Designing a minibinder against a Kyanoviridae macro domain protein

The target is a macro domain-containing protein from an unclassified member of the Kyanoviridae, and the sequence used may be just one domain of it. The site spans one face of a helix, the strands beside it and a neighboring loop. The binder is a two-helix minibinder of 63 residues. All structures and binding effects described here come from computation rather than experiment.

Target sequence: MKIVSGDLIKLAEEGCFDVIFHGCNCFHVMGGGIARQLADKYPQVARADKLSGYGDKNKLGTFSQVRVKASNGNIFTVKNVYTQYRPSYGNDVFVYGAFKEFLDLQVDYLSCMTIPKSRPKERLGFPMIGAGLAGGDWSRILPMIEDFANQVEEYADVTIVEYLPNT

Starting binder: MDKLLIKLIDLEIEMDFYFQLYRKYIKEGADEKIVEKAYKKFIEAAKKYNKVAEKRQKKLKKQ

The binder's first helix runs across the target's strands, near Phe63, Gln65 and Arg67, and along the target helix carrying Leu105, Asp108 and Tyr109. Its second helix faces the target loop from Cys112 to Pro120. Each mutant is built on the best design so far, and mutations always refer to binder positions.

Predicted affinity after D10E/F19M/N50I stands far below that of the starting design. Originally, binder Asp10 forms a salt bridge with target Arg67, Phe19 rests on target Asp108 and Tyr109, and Asn50 on target Pro116. The mutant has no reliable pose, so the loss cannot be traced to any one mutation, and the starting design stays.

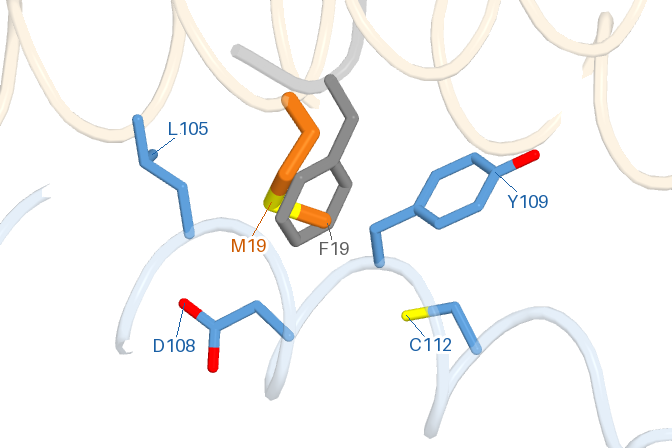
F19M beside target Leu105, Asp108, Tyr109 and Cys112, with the old side chain in gray, the new one in orange and target residues in blue. Dashes in these pictures mark polar contacts in a single prediction; the description keeps to bonds found in a majority of the models.

The binder bearing E12N is predicted to stick to the target better than the starting design. Glu12, in the first helix, forms a salt bridge with target Arg119 but also sits near the like charge of target Glu122. Asn12 keeps the backbone hydrogen bond to target Tyr109 and adds hydrogen bonds to Tyr109, Arg119 and Glu122. A neutral amide probably suits this spot because it can engage both charges without repelling either. E12N is carried forward.

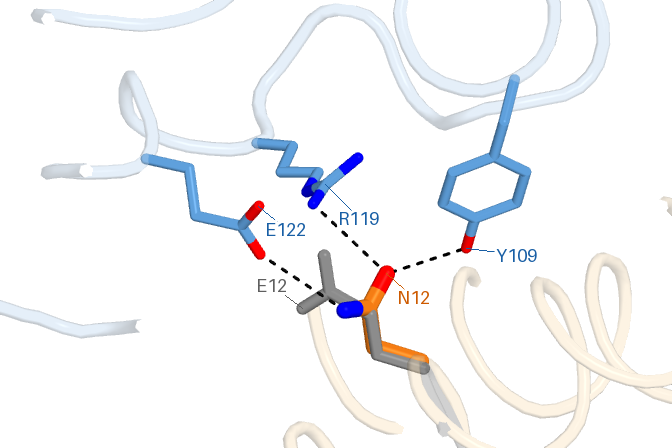
E12N with target Tyr109, Arg119 and Glu122.

With F19Y/Y39F, the modelled binder is likely looser than the best design so far. Tyr19 lies against target Asp108, Tyr109 and Cys112 just as Phe19 does, and position 39, in the second helix, makes no lasting target contact with either side chain. The contacts do not explain the loss, and both mutations are dropped.

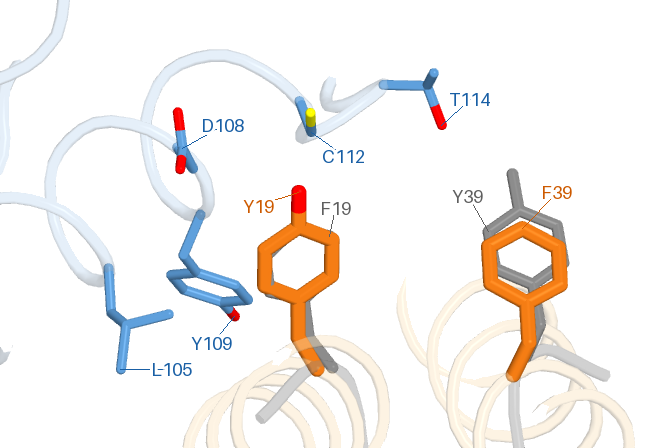
F19Y/Y39F with target Leu105, Asp108, Tyr109, Cys112 and Thr114.

As I read the prediction, I9F/N12T/F19I is a loss for binding. Binder Phe9 keeps target Arg67 but loses Ile75, Thr12 merely leans on target Tyr109 in place of asparagine's hydrogen bonds, and Ile19 trades target Tyr109 and Cys112 for Leu105. The whole binder shifts, making some new contacts but breaking the salt bridge from its Asp10 to target Arg67. Weaker anchoring around Tyr109 may be responsible, and the mutant is set aside.

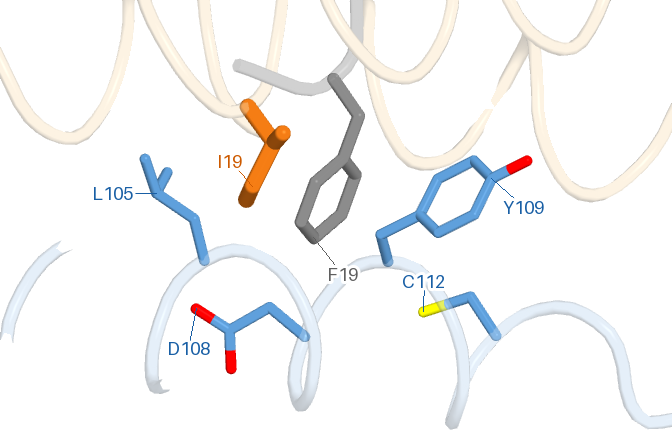
F19I with target Leu105, Asp108, Tyr109 and Cys112.

Q20R/F42Y/Y49E seems to hurt predicted binding severely. Beforehand, binder Gln20 lies on target Phe63 and Leu105, Phe42 on target Tyr109 and Cys112, and Tyr49 on target Pro116 and Arg119. Adding charge or polarity at these packed positions could be costly, but the model finds no dependable pose with which to check. None is kept.

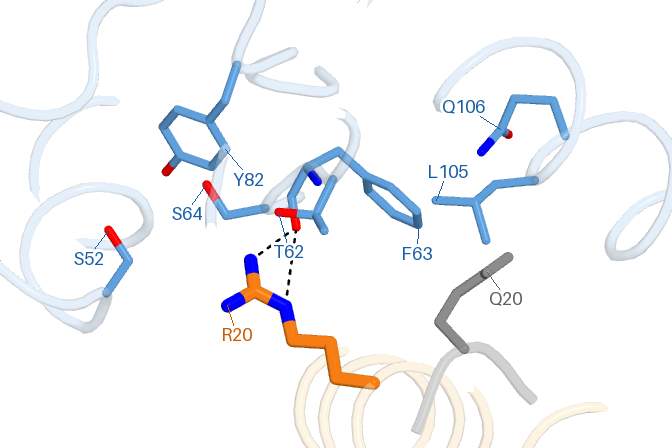
Q20R with target residues including Thr62, Phe63, Leu105 and Gln106.

Computed affinity after I13L/A46K stands above that of the best design so far. On the target's strands, binder Leu13 retains the backbone hydrogen bond to Gln65 and the packing on Gln65 and Thr77, while exchanging Arg67 for Val66. In the second helix, Ala46 only grazes target Thr114, whereas Lys46 reaches the backbone of target Cys112 with a hydrogen bond. Either could supply the gain, which comes despite lost contacts elsewhere, including the bond from binder Asn12 to target Glu122. Both are carried forward.

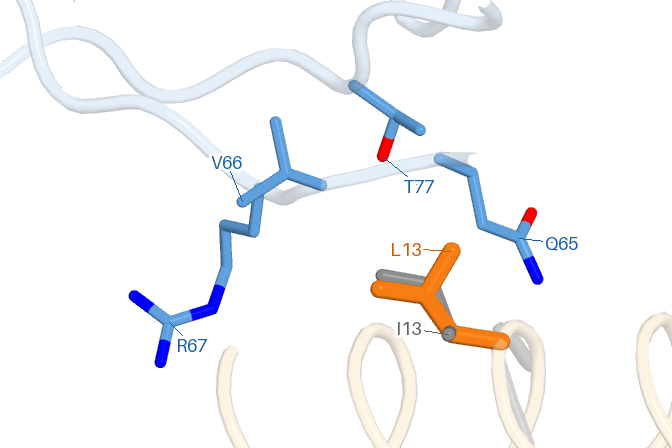
I13L with target Gln65, Val66, Arg67 and Thr77.

The binder bearing I6R/I9G/N12Y is expected to stick far worse than the best design so far. The mutations replace Ile6 on target Ile75, Ile9 on target Arg67 and the small amide bonded to target Tyr109. No trustworthy pose emerges. Lost hydrophobic packing, a helix loosened by glycine and crowding at position 12 are all plausible causes, and the mutant is discarded.

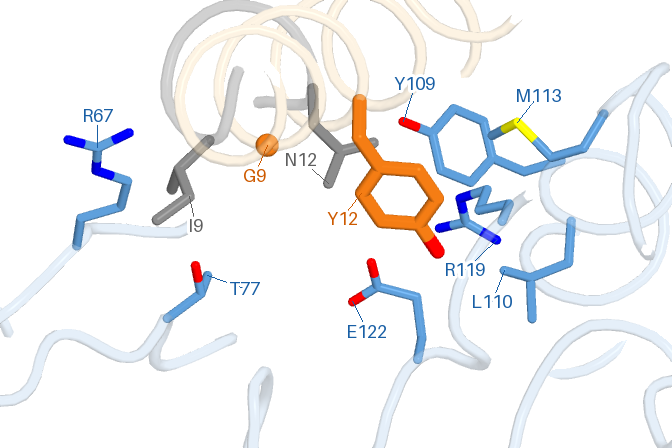
N12Y and I9G with target residues including Arg67, Thr77, Tyr109, Arg119 and Glu122.

With I9V, the modelled binder is likely on par with the best design so far. Valine is a carbon shorter than isoleucine but still rests against target Arg67, and small rearrangements bring binder Leu5 onto target Ile75. The extra carbon appears dispensable, but without a gain Ile9 stays.

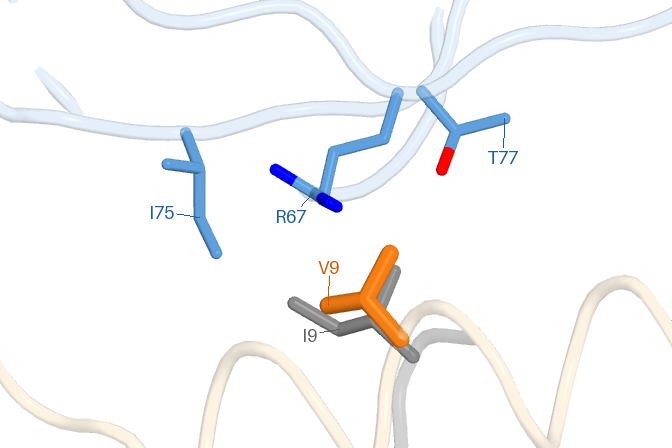
I9V with target Arg67, Ile75 and Thr77.

I read F17W/F42L/K46S as a predicted loss for binding. Binder position 17 only brushes the target's strands with either ring. Leu42 gives up phenylalanine's packing on target Tyr109 and scarcely reaches Thr114 and Ile115, while Ser46 bonds to the backbone of target Thr114 instead of Cys112. The missing ring against Tyr109 is a reasonable suspect, though it is not tested alone. The mutations are dropped.

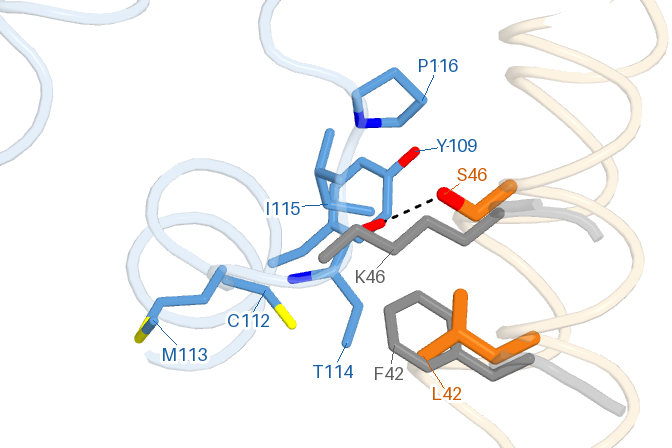
K46S and F42L with target Tyr109 and the loop from Cys112 to Pro116.

I6V/K46A/A53F seems to help predicted binding. Binder Val6 touches the target more lightly than Ile6, and Ala46 surrenders the hydrogen bond to target Cys112. Phe53, however, extends from the second helix onto target Pro116 and Arg119, where alanine had no steady contact, and binder Asn12 regains its bonds to target Arg119 and Glu122. An aromatic ring packs well on proline and along arginine, making Phe53 the likeliest contributor, although it is not isolated. All three are carried forward.

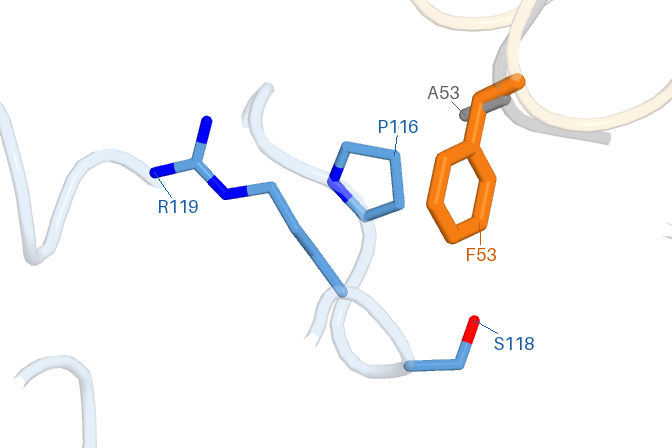
A53F with target Pro116, Ser118 and Arg119.

Predicted affinity after N12G/D16F/F17Y stands far below that of the best design so far. Binder Gly12 retains only the backbone hydrogen bond to target Tyr109, losing the side-chain network. Phe16 replaces aspartate's salt bridge to target Lys79 and hydrogen bond to Gln106 with packing on those residues and Leu105, while still touching Phe63 and Tyr109. Binder Tyr17 remains peripheral. Either set of lost polar contacts could matter, as could glycine within a helix, and the mutant is not kept.

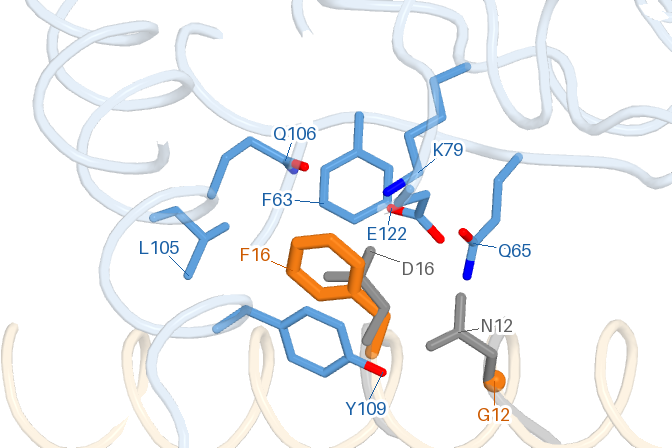
D16F and N12G with target residues including Phe63, Lys79, Gln106, Tyr109 and Glu122.

The binder bearing D16F/Q20Y/R23K is predicted to stick better than the best design so far. Phe16 again gives up aspartate's polar bonds, and settles among target Phe63, Lys79, Phe102, Leu105, Gln106 and Tyr109, a largely hydrophobic pocket that should suit a ring. Binder Tyr20 covers target Thr62, Phe63 and Leu105 as glutamine did, without its hydrogen bond to the Phe63 backbone. Binder Lys23 preserves the packing on target Leu105 and the salt bridge to Asp108. All three are carried forward. Since Phe16 appears in both mutants, the preceding loss more likely reflects N12G or F17Y.

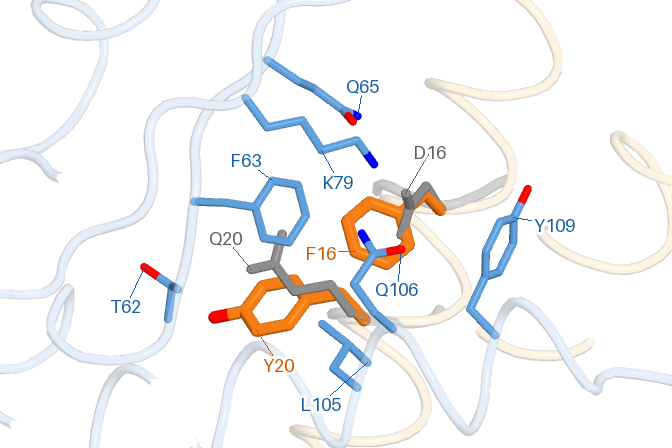
D16F and Q20Y with target residues including Thr62, Phe63, Lys79, Leu105 and Tyr109.

With M15L/F16K/K27Q, the modelled binder is likely much looser than the best design so far, and it cannot be placed with confidence. The mutations alter Met15 on target Tyr109, remove Phe16 from its pocket and neutralize Lys27, the salt-bridge partner of target Glu101. A lysine in a hydrophobic pocket beside target Lys79 looks especially unfavorable, though the other two may contribute. None is retained.

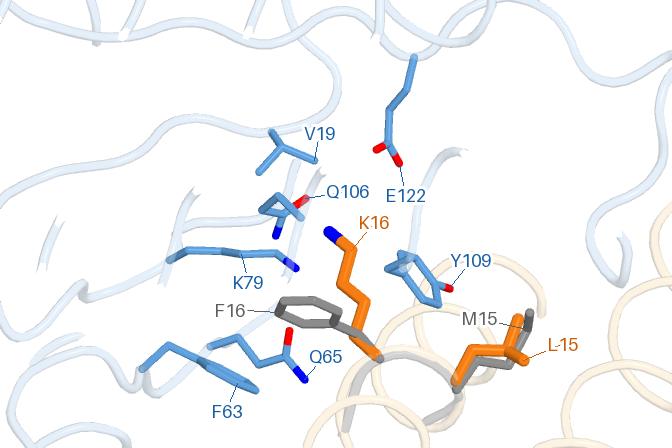
F16K and M15L laid onto the earlier design's pose, with target residues including Phe63, Lys79, Gln106 and Tyr109.

To my eye, M1E/A46K/N50D makes no real difference to predicted binding. Binder Glu1 loses a faint touch on target Lys69, and Lys46 now rests on target Met113. Asp50 loses asparagine's hydrogen bond to the target Thr114 backbone and its packing on Pro116, while binder Met15 and Phe19 pick up contacts with the same loop. Gains and losses may cancel, and the best design so far is unchanged.

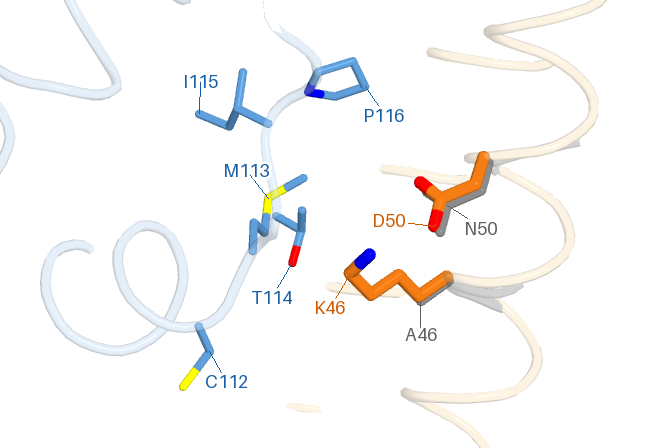
N50D and A46K with the target loop from Cys112 to Pro116.

A46G seems binding-neutral in the prediction. Alanine and glycine both only skim target Thr114, so the methyl group on the binder's second helix apparently adds little. Ala46 stays.

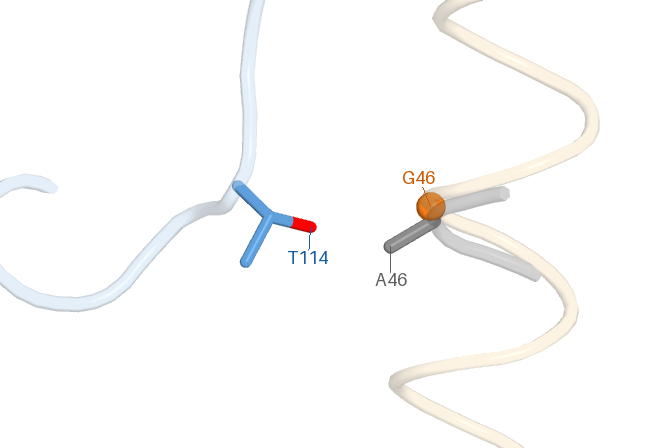
A46G with target Thr114.

Computed affinity after F16I stands far below that of the best design so far. Binder Ile16 still touches target Phe63 and Tyr109 but no longer reaches Lys79, Phe102, Leu105 or Gln106, and binder Leu13 slips off target Val66. Hydrophobicity alone appears insufficient, since the shorter, branched side chain leaves much of the pocket unfilled. Phe16 stays.

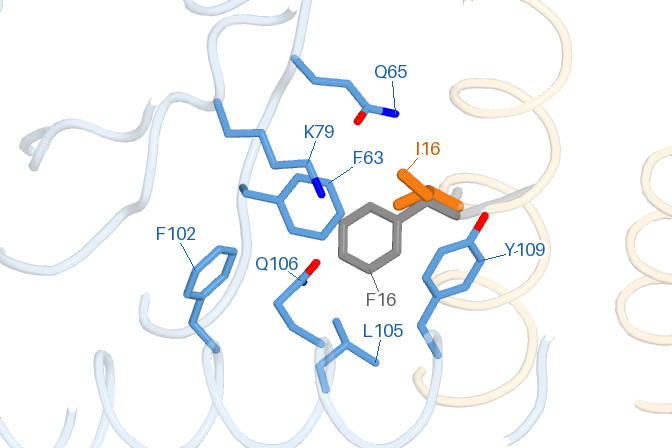
F16I with target Phe63, Gln65, Lys79, Phe102, Leu105, Gln106 and Tyr109.

The binder bearing F16N is expected to stick far worse than the best design so far. Like isoleucine, Asn16 contacts only target Phe63 and Tyr109, and it recovers neither of the polar bonds that Asp16 once made. These two single mutations suggest that the ring's size and reach are what count here, so Phe16 is kept.

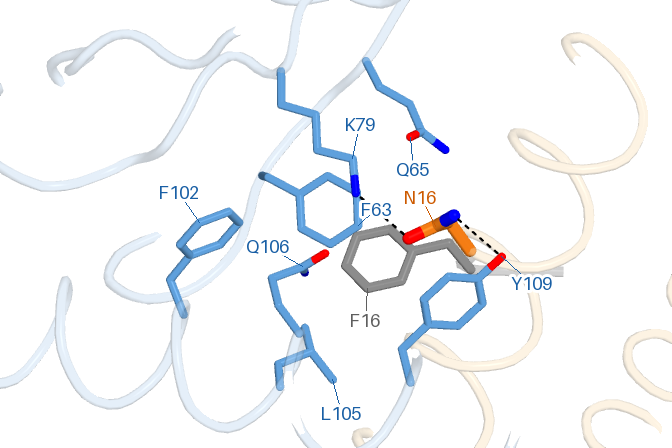
F16N with target Phe63, Gln65, Lys79, Phe102, Leu105, Gln106 and Tyr109.

With K23E/Y49F/N50H, the modelled binder is likely much looser than the best design so far. Binder Glu23 replaces the salt-bridge partner of target Asp108 with a like charge, Phe49 lacks the hydroxyl that probably bonds to target Arg119, and His50 replaces the amide bonded to the target Thr114 backbone. Charge repulsion is a plausible cause, but no convincing pose is available to confirm it. The mutant is dropped.

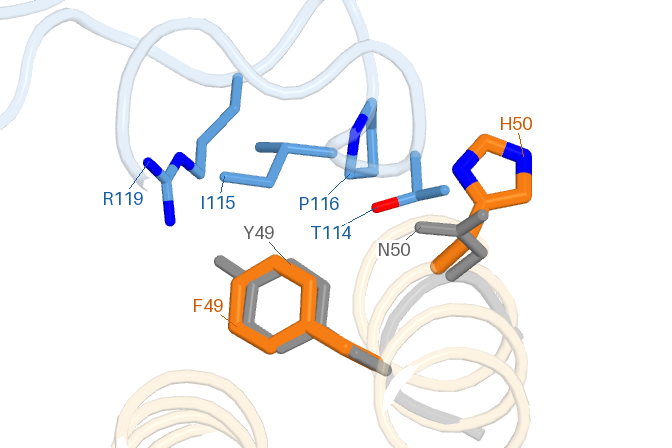
Y49F and N50H laid onto the earlier design's pose, with target Thr114, Ile115, Pro116 and Arg119.

The best design overall carries I6V/E12N/I13L/D16F/Q20Y/R23K/A53F. It is predicted to bind far better than the starting design, with a confidently modelled interface.

Final binder: MDKLLVKLIDLNLEMFFYFYLYKKYIKEGADEKIVEKAYKKFIEAAKKYNKVFEKRQKKLKKQ

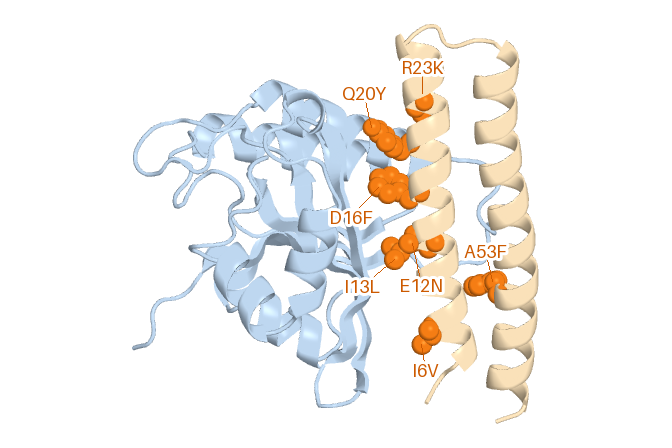
The final complex, with the target in pale blue, the binder in pale orange and side chains that differ from the start as orange spheres.

The predictions most clearly favor two features of the binder's first helix: phenylalanine at 16, filling the pocket lined by target Phe63, Phe102, Leu105 and Tyr109, and a neutral hydrogen-bonding amide at 12, beside target Tyr109 and Glu122. With less certainty, because these positions change only in groups, they favor leucine at 13 on the target's strands, rings at 19, 20 and 42 around target Phe63, Leu105 and Tyr109, and rings at 49 and 53 against target Pro116 and Arg119. The favored design also pairs binder Asp10 with target Arg67, and binder Lys23 and Lys27 with target Asp108 and Glu101. Position 9 accepts isoleucine or valine, and position 46 tolerates several side chains. The predictions argue against smaller residues at 16, whether hydrophobic or polar, against losing the amide at 12, and against setting a binder acid beside target Glu122 or, more tentatively, Asp108.